Q: The target is a LuxR family regulatory protein from an unclassified Paenibacillus, possibly a single domain: MLPLISDSLGLTERENEVISGILRGFSNKEMAQALFASPYTVQDHLKSIFLKTGLNSRRELIWQLHIKYSLNS

The starting binder is a nanobody: QVQLQESGGGLVQPGGSLRLSCAASGFPVEYLRMGWFRQAPGKEREFVAASGTRGGPPNYADSVKGRFTISTDNAKNTVYLQMNSLNSGDTAVYYCAAGPFLFTNFRNEKTIDYWGQGTQVTVSS

Predicted starting complex, target first:
């Protein structure tokens, strides 16, 4: 189960859906199908996501998940 | 695994200043939302300050605005809290707090994944 994305970043609901797809391992093409959108629309969402978060890649988005589940047990 | 170590607490006179430091290890602070909470005896822990999202403005509790300043030094992997014009209401244990900025909202303490052990600040005459 994915954690809730912070609402302090100004992300739209659609942008949150794209981030969730990336964190589940979906490609841009797979996300476009799932969201009933064009691949160009997914790319535009990704550009906005990177601008709003300051992250520069899908890998950095995935690192955010890794940091959260890097347990101090 | 992220670990946080606070320092810089102590005894200070009213009107005085103090600078707290929080050294992070295990991940670069540029990928973290960093901030400070405090807890006075018998009270619930309360938000003090949070760094902004990668170049964005910091956030402060109303009770400390204009007196406290949060800053980060990415090269030292450290966040600071400069506390000026201290008064008796600022006496508390101060905790450094962190989490990945995508999932961490300092307005909701339950979203915070990593906490320091705390450093005591005492303001007395």
């Amino acid at each position: 189960m994915l954690p809730l994305i912070s609402d302090s970043l100004g992300l739209t609901e659609r942008e949150n859906e794209v981030i969730s797809g990336i964190l589940r391992g979906f490609s841009n093409k797979e996300m476009a199908q799932a969201l009933f959108a064009s691949p160009y629309t997914v790319q535009d969402h990704l550009k906005s996501i990177f601008l709003k978060t300051g992250l520069n890649s899908r890998r950095e988005l995935i690192w955010q998940l890794h940091i959260k589940y890097s347990l101090n047990s | 695994q992220v670990q946080l170590q606070e320092s810089g607490g102590g005894l200070v006179q009213p009107g005085g200043s103090l600078r707290l430091s929080c050294a992070a290890s295990g991940f670069p602070v540029e990928y973290l939302r960093m901030g400070w909470f405090r807890q006075a005896p018998g009270k619930e822990r309360e938000f003090v300050a949070a760094s902004g999202t990668r170049g964005g403005p910091p956030n402060y509790a109303d009770s400390v605005k204009g007196r406290f300043t949060i800053s980060t030094d990415n090269a030292k992997n450290t966040v600071y809290l400069q506390m000026n014009s201290l008064n008796s209401g600022d006496t508390a244990v101060y905790y450094c707090a962190a989490g990945p900025f995508l999932f961490t909202n300092f307005r909701n303490e339950k979203t915070i994944d990593y906490w320091g052990q705390g450093t005591q600040v005492t303001v007395s005459s």

With each chain numbered sequentially, where do they meet?

A: Mainly on the target's last helix, around Gln64, Ile67 and Lys68, and its N-terminal loop. The binder's CDR3 spans both, with Leu102 and Phe103 against largely hydrophobic surface, while CDR1 and CDR2 lie near target Leu55. The structures, and every verdict on binding, come from computation rather than measurement.

Q: Each step alters the working design, the best binder so far. What does Phe103→Ile do?

A: Predicted affinity decreases sharply. The binder's ring lay against target Pro3, Ile5, Leu23, Gln64, Leu65 and Lys68. Smaller, branched isoleucine probably fills that pocket poorly, though the variant cannot be reliably placed.

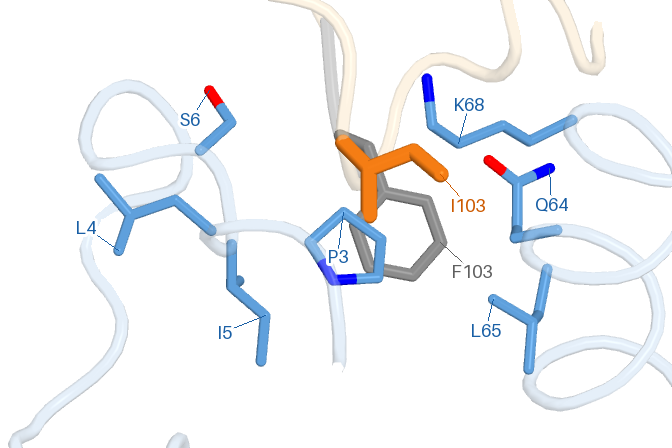
Phe103→Ile near target Pro3, Ile5 and Leu65, with the old side chain gray, the new orange and target residues blue. Dashes in these pictures mark polar contacts in a single prediction; the description keeps to bonds found in a majority of the models.

Q: What about Phe27→Val/Phe103→Tyr?

A: Predicted affinity is about the same, and the pair is not kept. In CDR1, valine still touches target Trp63 and Ile67. Tyrosine retains the pocket contacts except target Leu23.

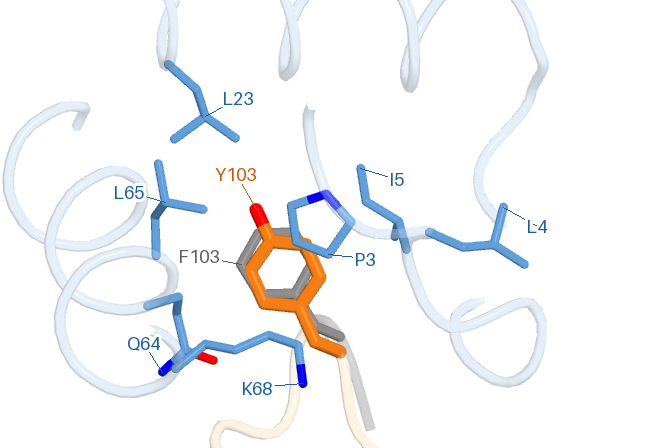
Phe103→Tyr among target Ile5, Leu23 and Leu65.

Q: And Gly55→Ala, in CDR2?

A: It is predicted to be harmless, but is not adopted. Glycine had no lasting contact; the added methyl meets target Lys52 without evident benefit.

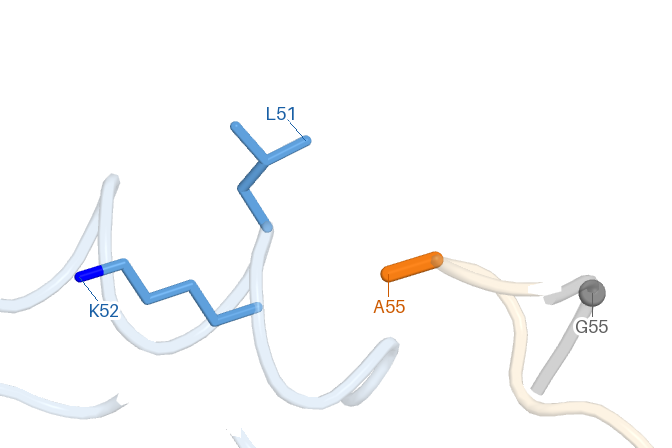
Gly55→Ala beside target Leu51 and Lys52, with the old binder laid onto the new pose.

Q: What does Phe103→Tyr do alone?

A: This variant is predicted to bind more weakly, and its placement is uncertain. A hydroxyl may suit the greasy pocket badly, though the contacts don't explain why it was tolerated alongside Val27.

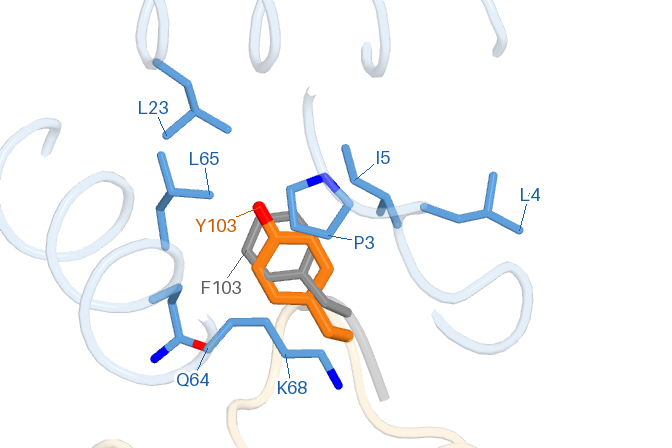
Phe103→Tyr with target Pro3, Leu23 and Leu65.

Q: How does Tyr114→Arg, ending CDR3, fare?

A: Predicted affinity increases, making this the working design. Tyrosine hydrogen-bonded to the backbone of target Ile67; arginine bonds to that of target Leu71 and rests against the residue. Binder Val2 also gains contact with Leu71, so a closer hold on this helix end probably helps.

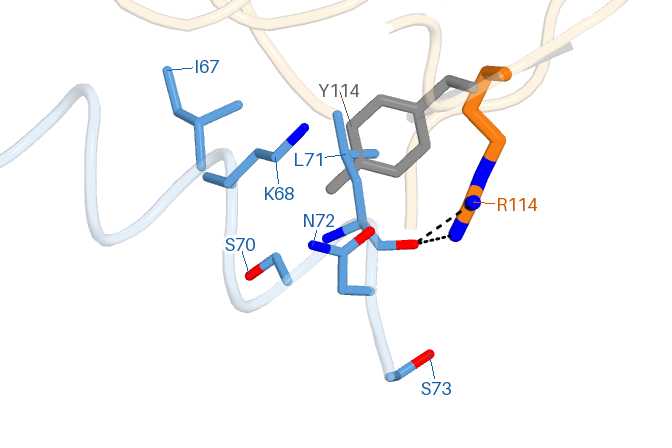
Tyr114→Arg near target Ile67 and Leu71.

Q: What happens with Phe103→Trp?

A: It is expected to be a much weaker binder. Tryptophan adds a hydrogen bond to the backbone of target Pro3 but loses target Ile5. The larger ring may fit the pocket awkwardly.

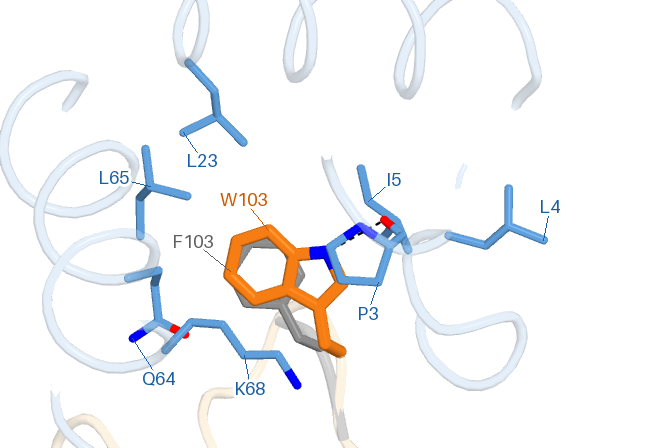
Phe103→Trp among target Pro3, Ile5 and Leu23.

Q: And Tyr31→Trp/Gly55→Ala?

A: The pair is predicted to bind more tightly, and both are carried forward. In CDR1, tryptophan gives up tyrosine's hydrogen bond to target Glu60 but spreads across target Leu55, Glu60, Trp63 and now Ile67. Alanine touches target Lys52 and Thr53. Its earlier neutrality suggests the broader ring matters more, though tryptophan is not tested alone.

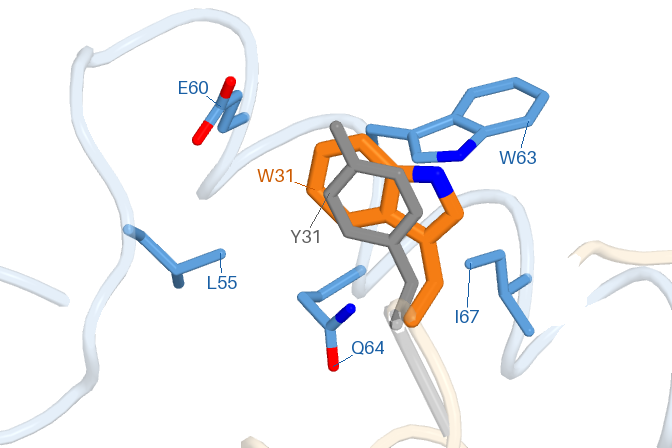
Tyr31→Trp beside target Leu55, Glu60, Trp63 and Ile67.

Q: What about Phe103→Tyr/Arg114→Tyr?

A: Predicted affinity is far lower. Tyr103 again misses target Leu23, while Tyr114 returns the backbone bond from target Leu71 to Ile67. Either could contribute.

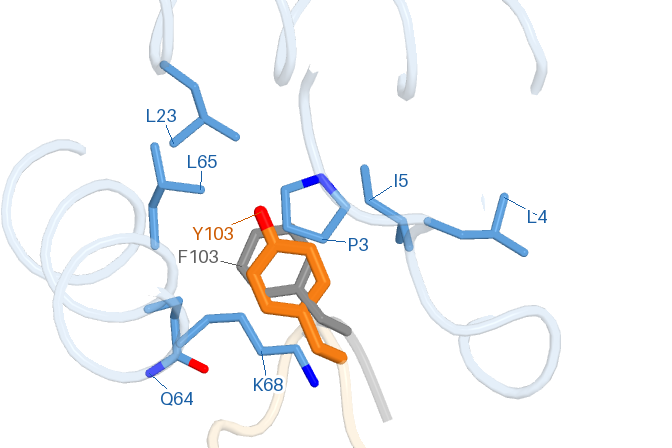
Phe103→Tyr near target Leu4, Ile5 and Leu23.

Q: How does Arg114→His compare?

A: It is predicted to be harmful. Histidine, probably too short, makes no stable target contact, so arginine's hydrogen bond and packing at target Leu71 disappear.

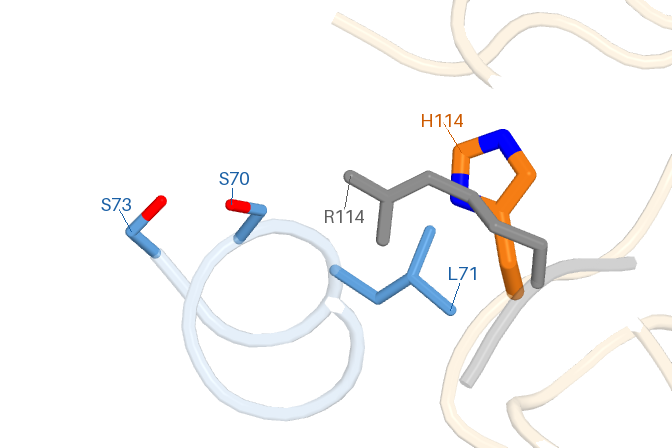
Arg114→His near target Ser70, Leu71 and Ser73.

Q: What of Gly99→Leu/Phe101→Gln, in CDR3?

A: Predicted affinity falls steeply. Leu99, like glycine, only grazes target Leu71. Gln101 keeps the backbone bond to target Gln64 but loses the ring's packing on target Thr53, Leu55 and Gln64. Binder Trp31 sheds contacts too, so the disturbance seems to spread.

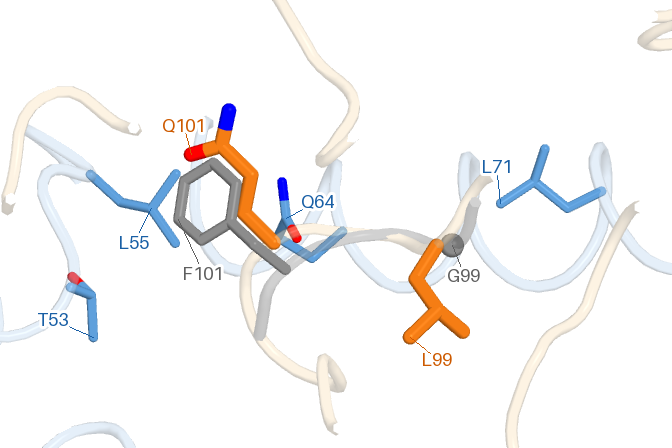
Gly99→Leu/Phe101→Gln with target Thr53, Leu55, Gln64 and Leu71.

Q: And Pro100→Ile/Asn105→His?

A: A much weaker binder is expected, with no dependable model of the complex. Proline sat against target Ile67 and Lys68, and asparagine hydrogen-bonded to target Asp7. Losing either might matter.

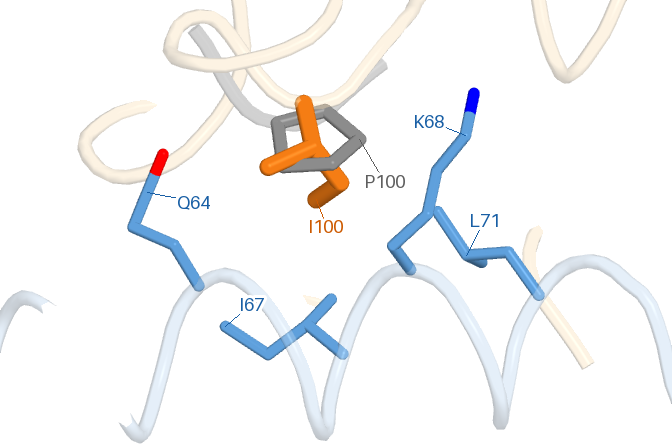
Pro100→Ile near target Gln64, Ile67 and Lys68.

Q: What does Gly99→Pro do?

A: It is predicted to be very harmful, leaving the binding mode unresolved. Glycine hardly touched the target, so its flexibility may be what lets CDR3 take shape.

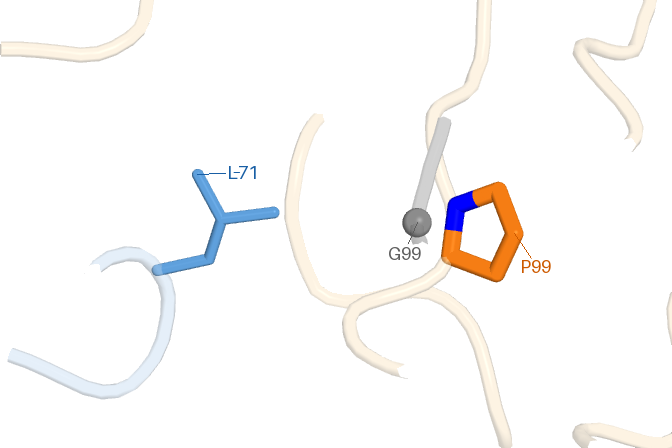
Gly99→Pro near target Leu71, with the variant laid onto the earlier design's pose.

Q: What about Gly99→Leu/Pro100→Val?

A: This is predicted to bind far more weakly, without a trustworthy pose. Replacing a flexible glycine and a rigid proline plausibly reshapes the loop where it meets target Ile67 and Lys68.

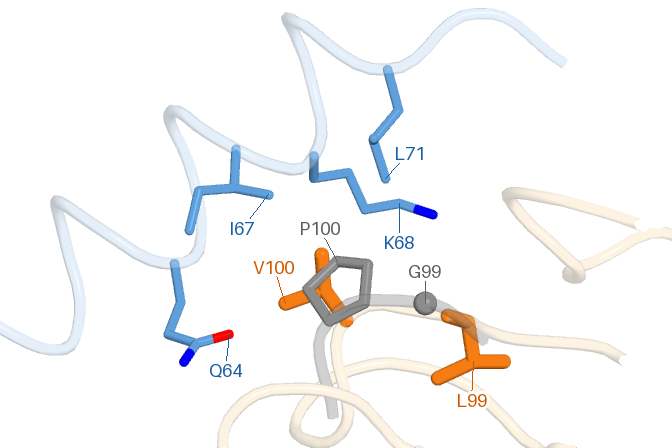
Gly99→Leu/Pro100→Val beside target Ile67, Lys68 and Leu71.

Q: And Pro100→Arg/Phe103→Tyr?

A: Predicted affinity is much lower, and the new contacts are uncertain. Arginine could bring positive charge near target Lys68, and tyrosine adds polarity to the pocket's ring; their effects cannot be separated.

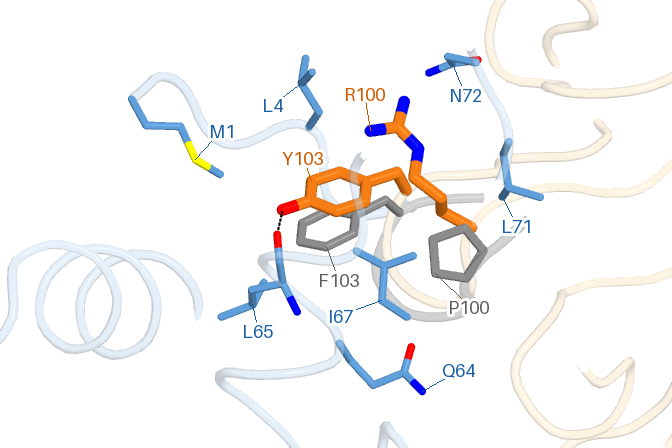
Pro100→Arg/Phe103→Tyr with target Gln64, Leu65 and Ile67.

Q: How does Arg54→Ser/Arg114→Phe fare?

A: Predicted affinity decreases greatly, and no convincing pose emerges. In CDR2, Arg54 bonded to the backbone of target Gly54 and formed a salt bridge with target Glu60. Serine lacks that reach and charge, and phenylalanine cannot supply Arg114's hydrogen bond to target Leu71.

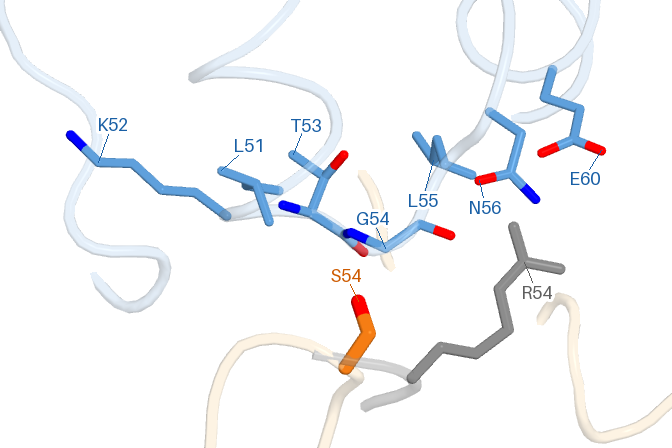
Arg54→Ser near target Gly54 and Glu60, with the variant laid onto the earlier design's pose.

Q: What happens with Phe27→Val/Phe101→Leu?

A: A stronger binder is expected, and it becomes the working design. Val27 touches only target Ile67, dropping Trp63, Ser70 and Leu71. Leu101 loses the ring's packing but keeps the backbone bond to target Gln64. These losses don't explain the gain; perhaps CDR3 settles better, since binder Pro100, Leu102 and Asn105 newly reach target Leu71, Leu61 and Ser8, respectively.

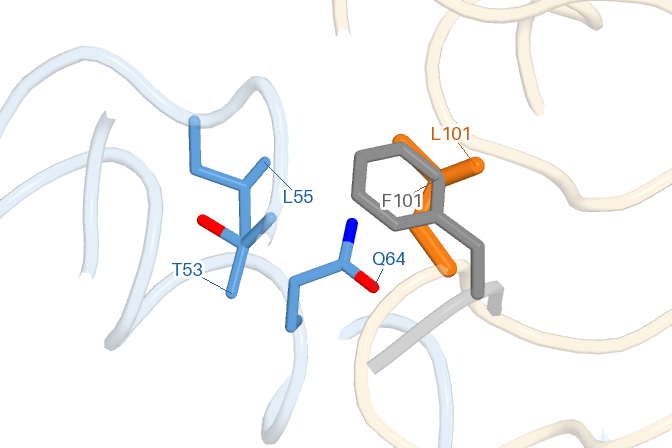
Phe101→Leu beside target Thr53, Leu55 and Gln64.

Q: What about Glu30→Ser/Arg114→Tyr?

A: Predicted affinity holds about level, so the working design stays. In CDR1, glutamate had no consistent contact, and serine just brushes target Leu55. Tyrosine bonds to and leans on target Ile67 instead of Leu71. New binder hydrogen bonds to target Ser8 may offset Arg54's lost bond and salt bridge.

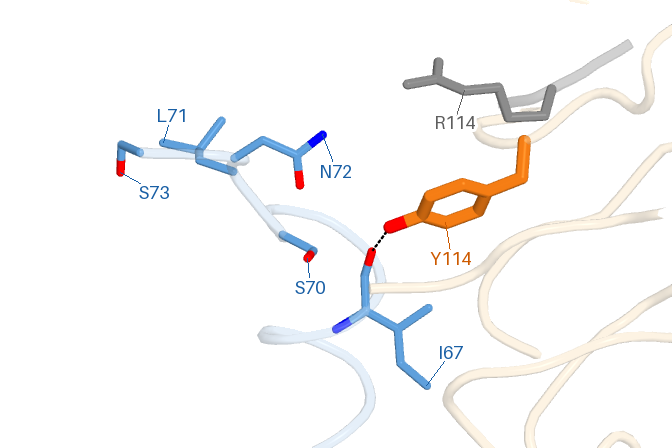
Arg114→Tyr near target Ile67 and Leu71.

Q: And Val27→Phe/Arg114→Tyr?

A: The pair is predicted to be harmless and is set aside. Phenylalanine regains target Trp63, and tyrosine again holds target Ile67. Undoing Val27 without apparent cost hints that Leu101 drove the earlier gain, though neither is isolated.

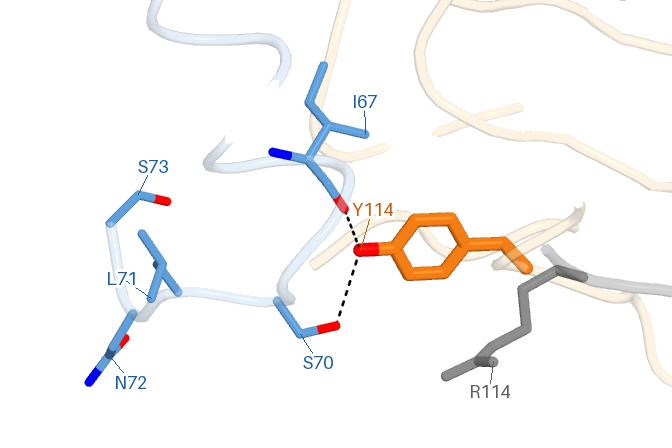
Arg114→Tyr beside target Ile67, Ser70 and Leu71.

Q: What of Thr111→Asn/Arg114→Tyr?

A: Predicted affinity is essentially unchanged, and neither is kept. In CDR3, both threonine and asparagine merely skim target Lys68. Tyrosine bonds to the backbone of target Ile67 and touches Leu71, apparently a workable substitute for arginine here.

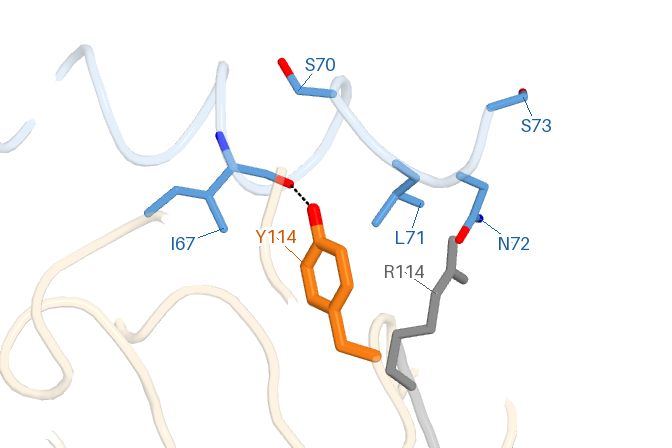
Arg114→Tyr with target Ile67, Leu71 and Asn72.

Q: Which design is best overall?

A: The one carrying Phe27→Val/Tyr31→Trp/Gly55→Ala/Phe101→Leu/Tyr114→Arg. It is predicted to bind far more tightly than the start, with a confidently modelled interface.

Its sequence is: QVQLQESGGGLVQPGGSLRLSCAASGVPVEWLRMGWFRQAPGKEREFVAASGTRAGPPNYADSVKGRFTISTDNAKNTVYLQMNSLNSGDTAVYYCAAGPLLFTNFRNEKTIDRWGQGTQVTVSS

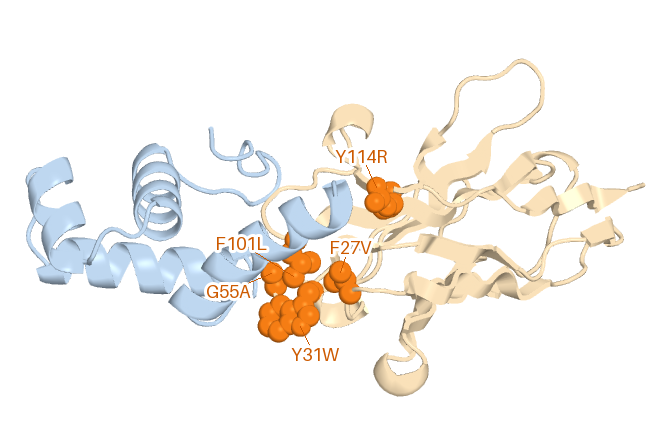
The final complex, with the target pale blue, the binder pale orange and side chains differing from the start as orange spheres.

Q: What does this target want from a binder?

A: The predictions favor a hydrophobic CDR3 core: phenylalanine at 103 in the pocket around target Ile5, Leu23 and Leu65, with Leu102 beside it, bonding through its backbone to target Ser6 and Gln64. They also favor the combination of broad Trp31, over target Leu55 and Ile67, and nonpolar Leu101. Position 114 suits a long hydrogen-bond donor reaching the last helix's backbone: arginine, or tyrosine in the later designs. Binder Arg54, Asn105 and Asp113 pair with target Glu60, Asp7 and Lys68, though none is tested alone.

The predictions argue against resizing Phe103 or adding a hydroxyl to it, against histidine at 114, and against disturbing Gly99 and Pro100, since every variant altering either is expected to bind far more weakly.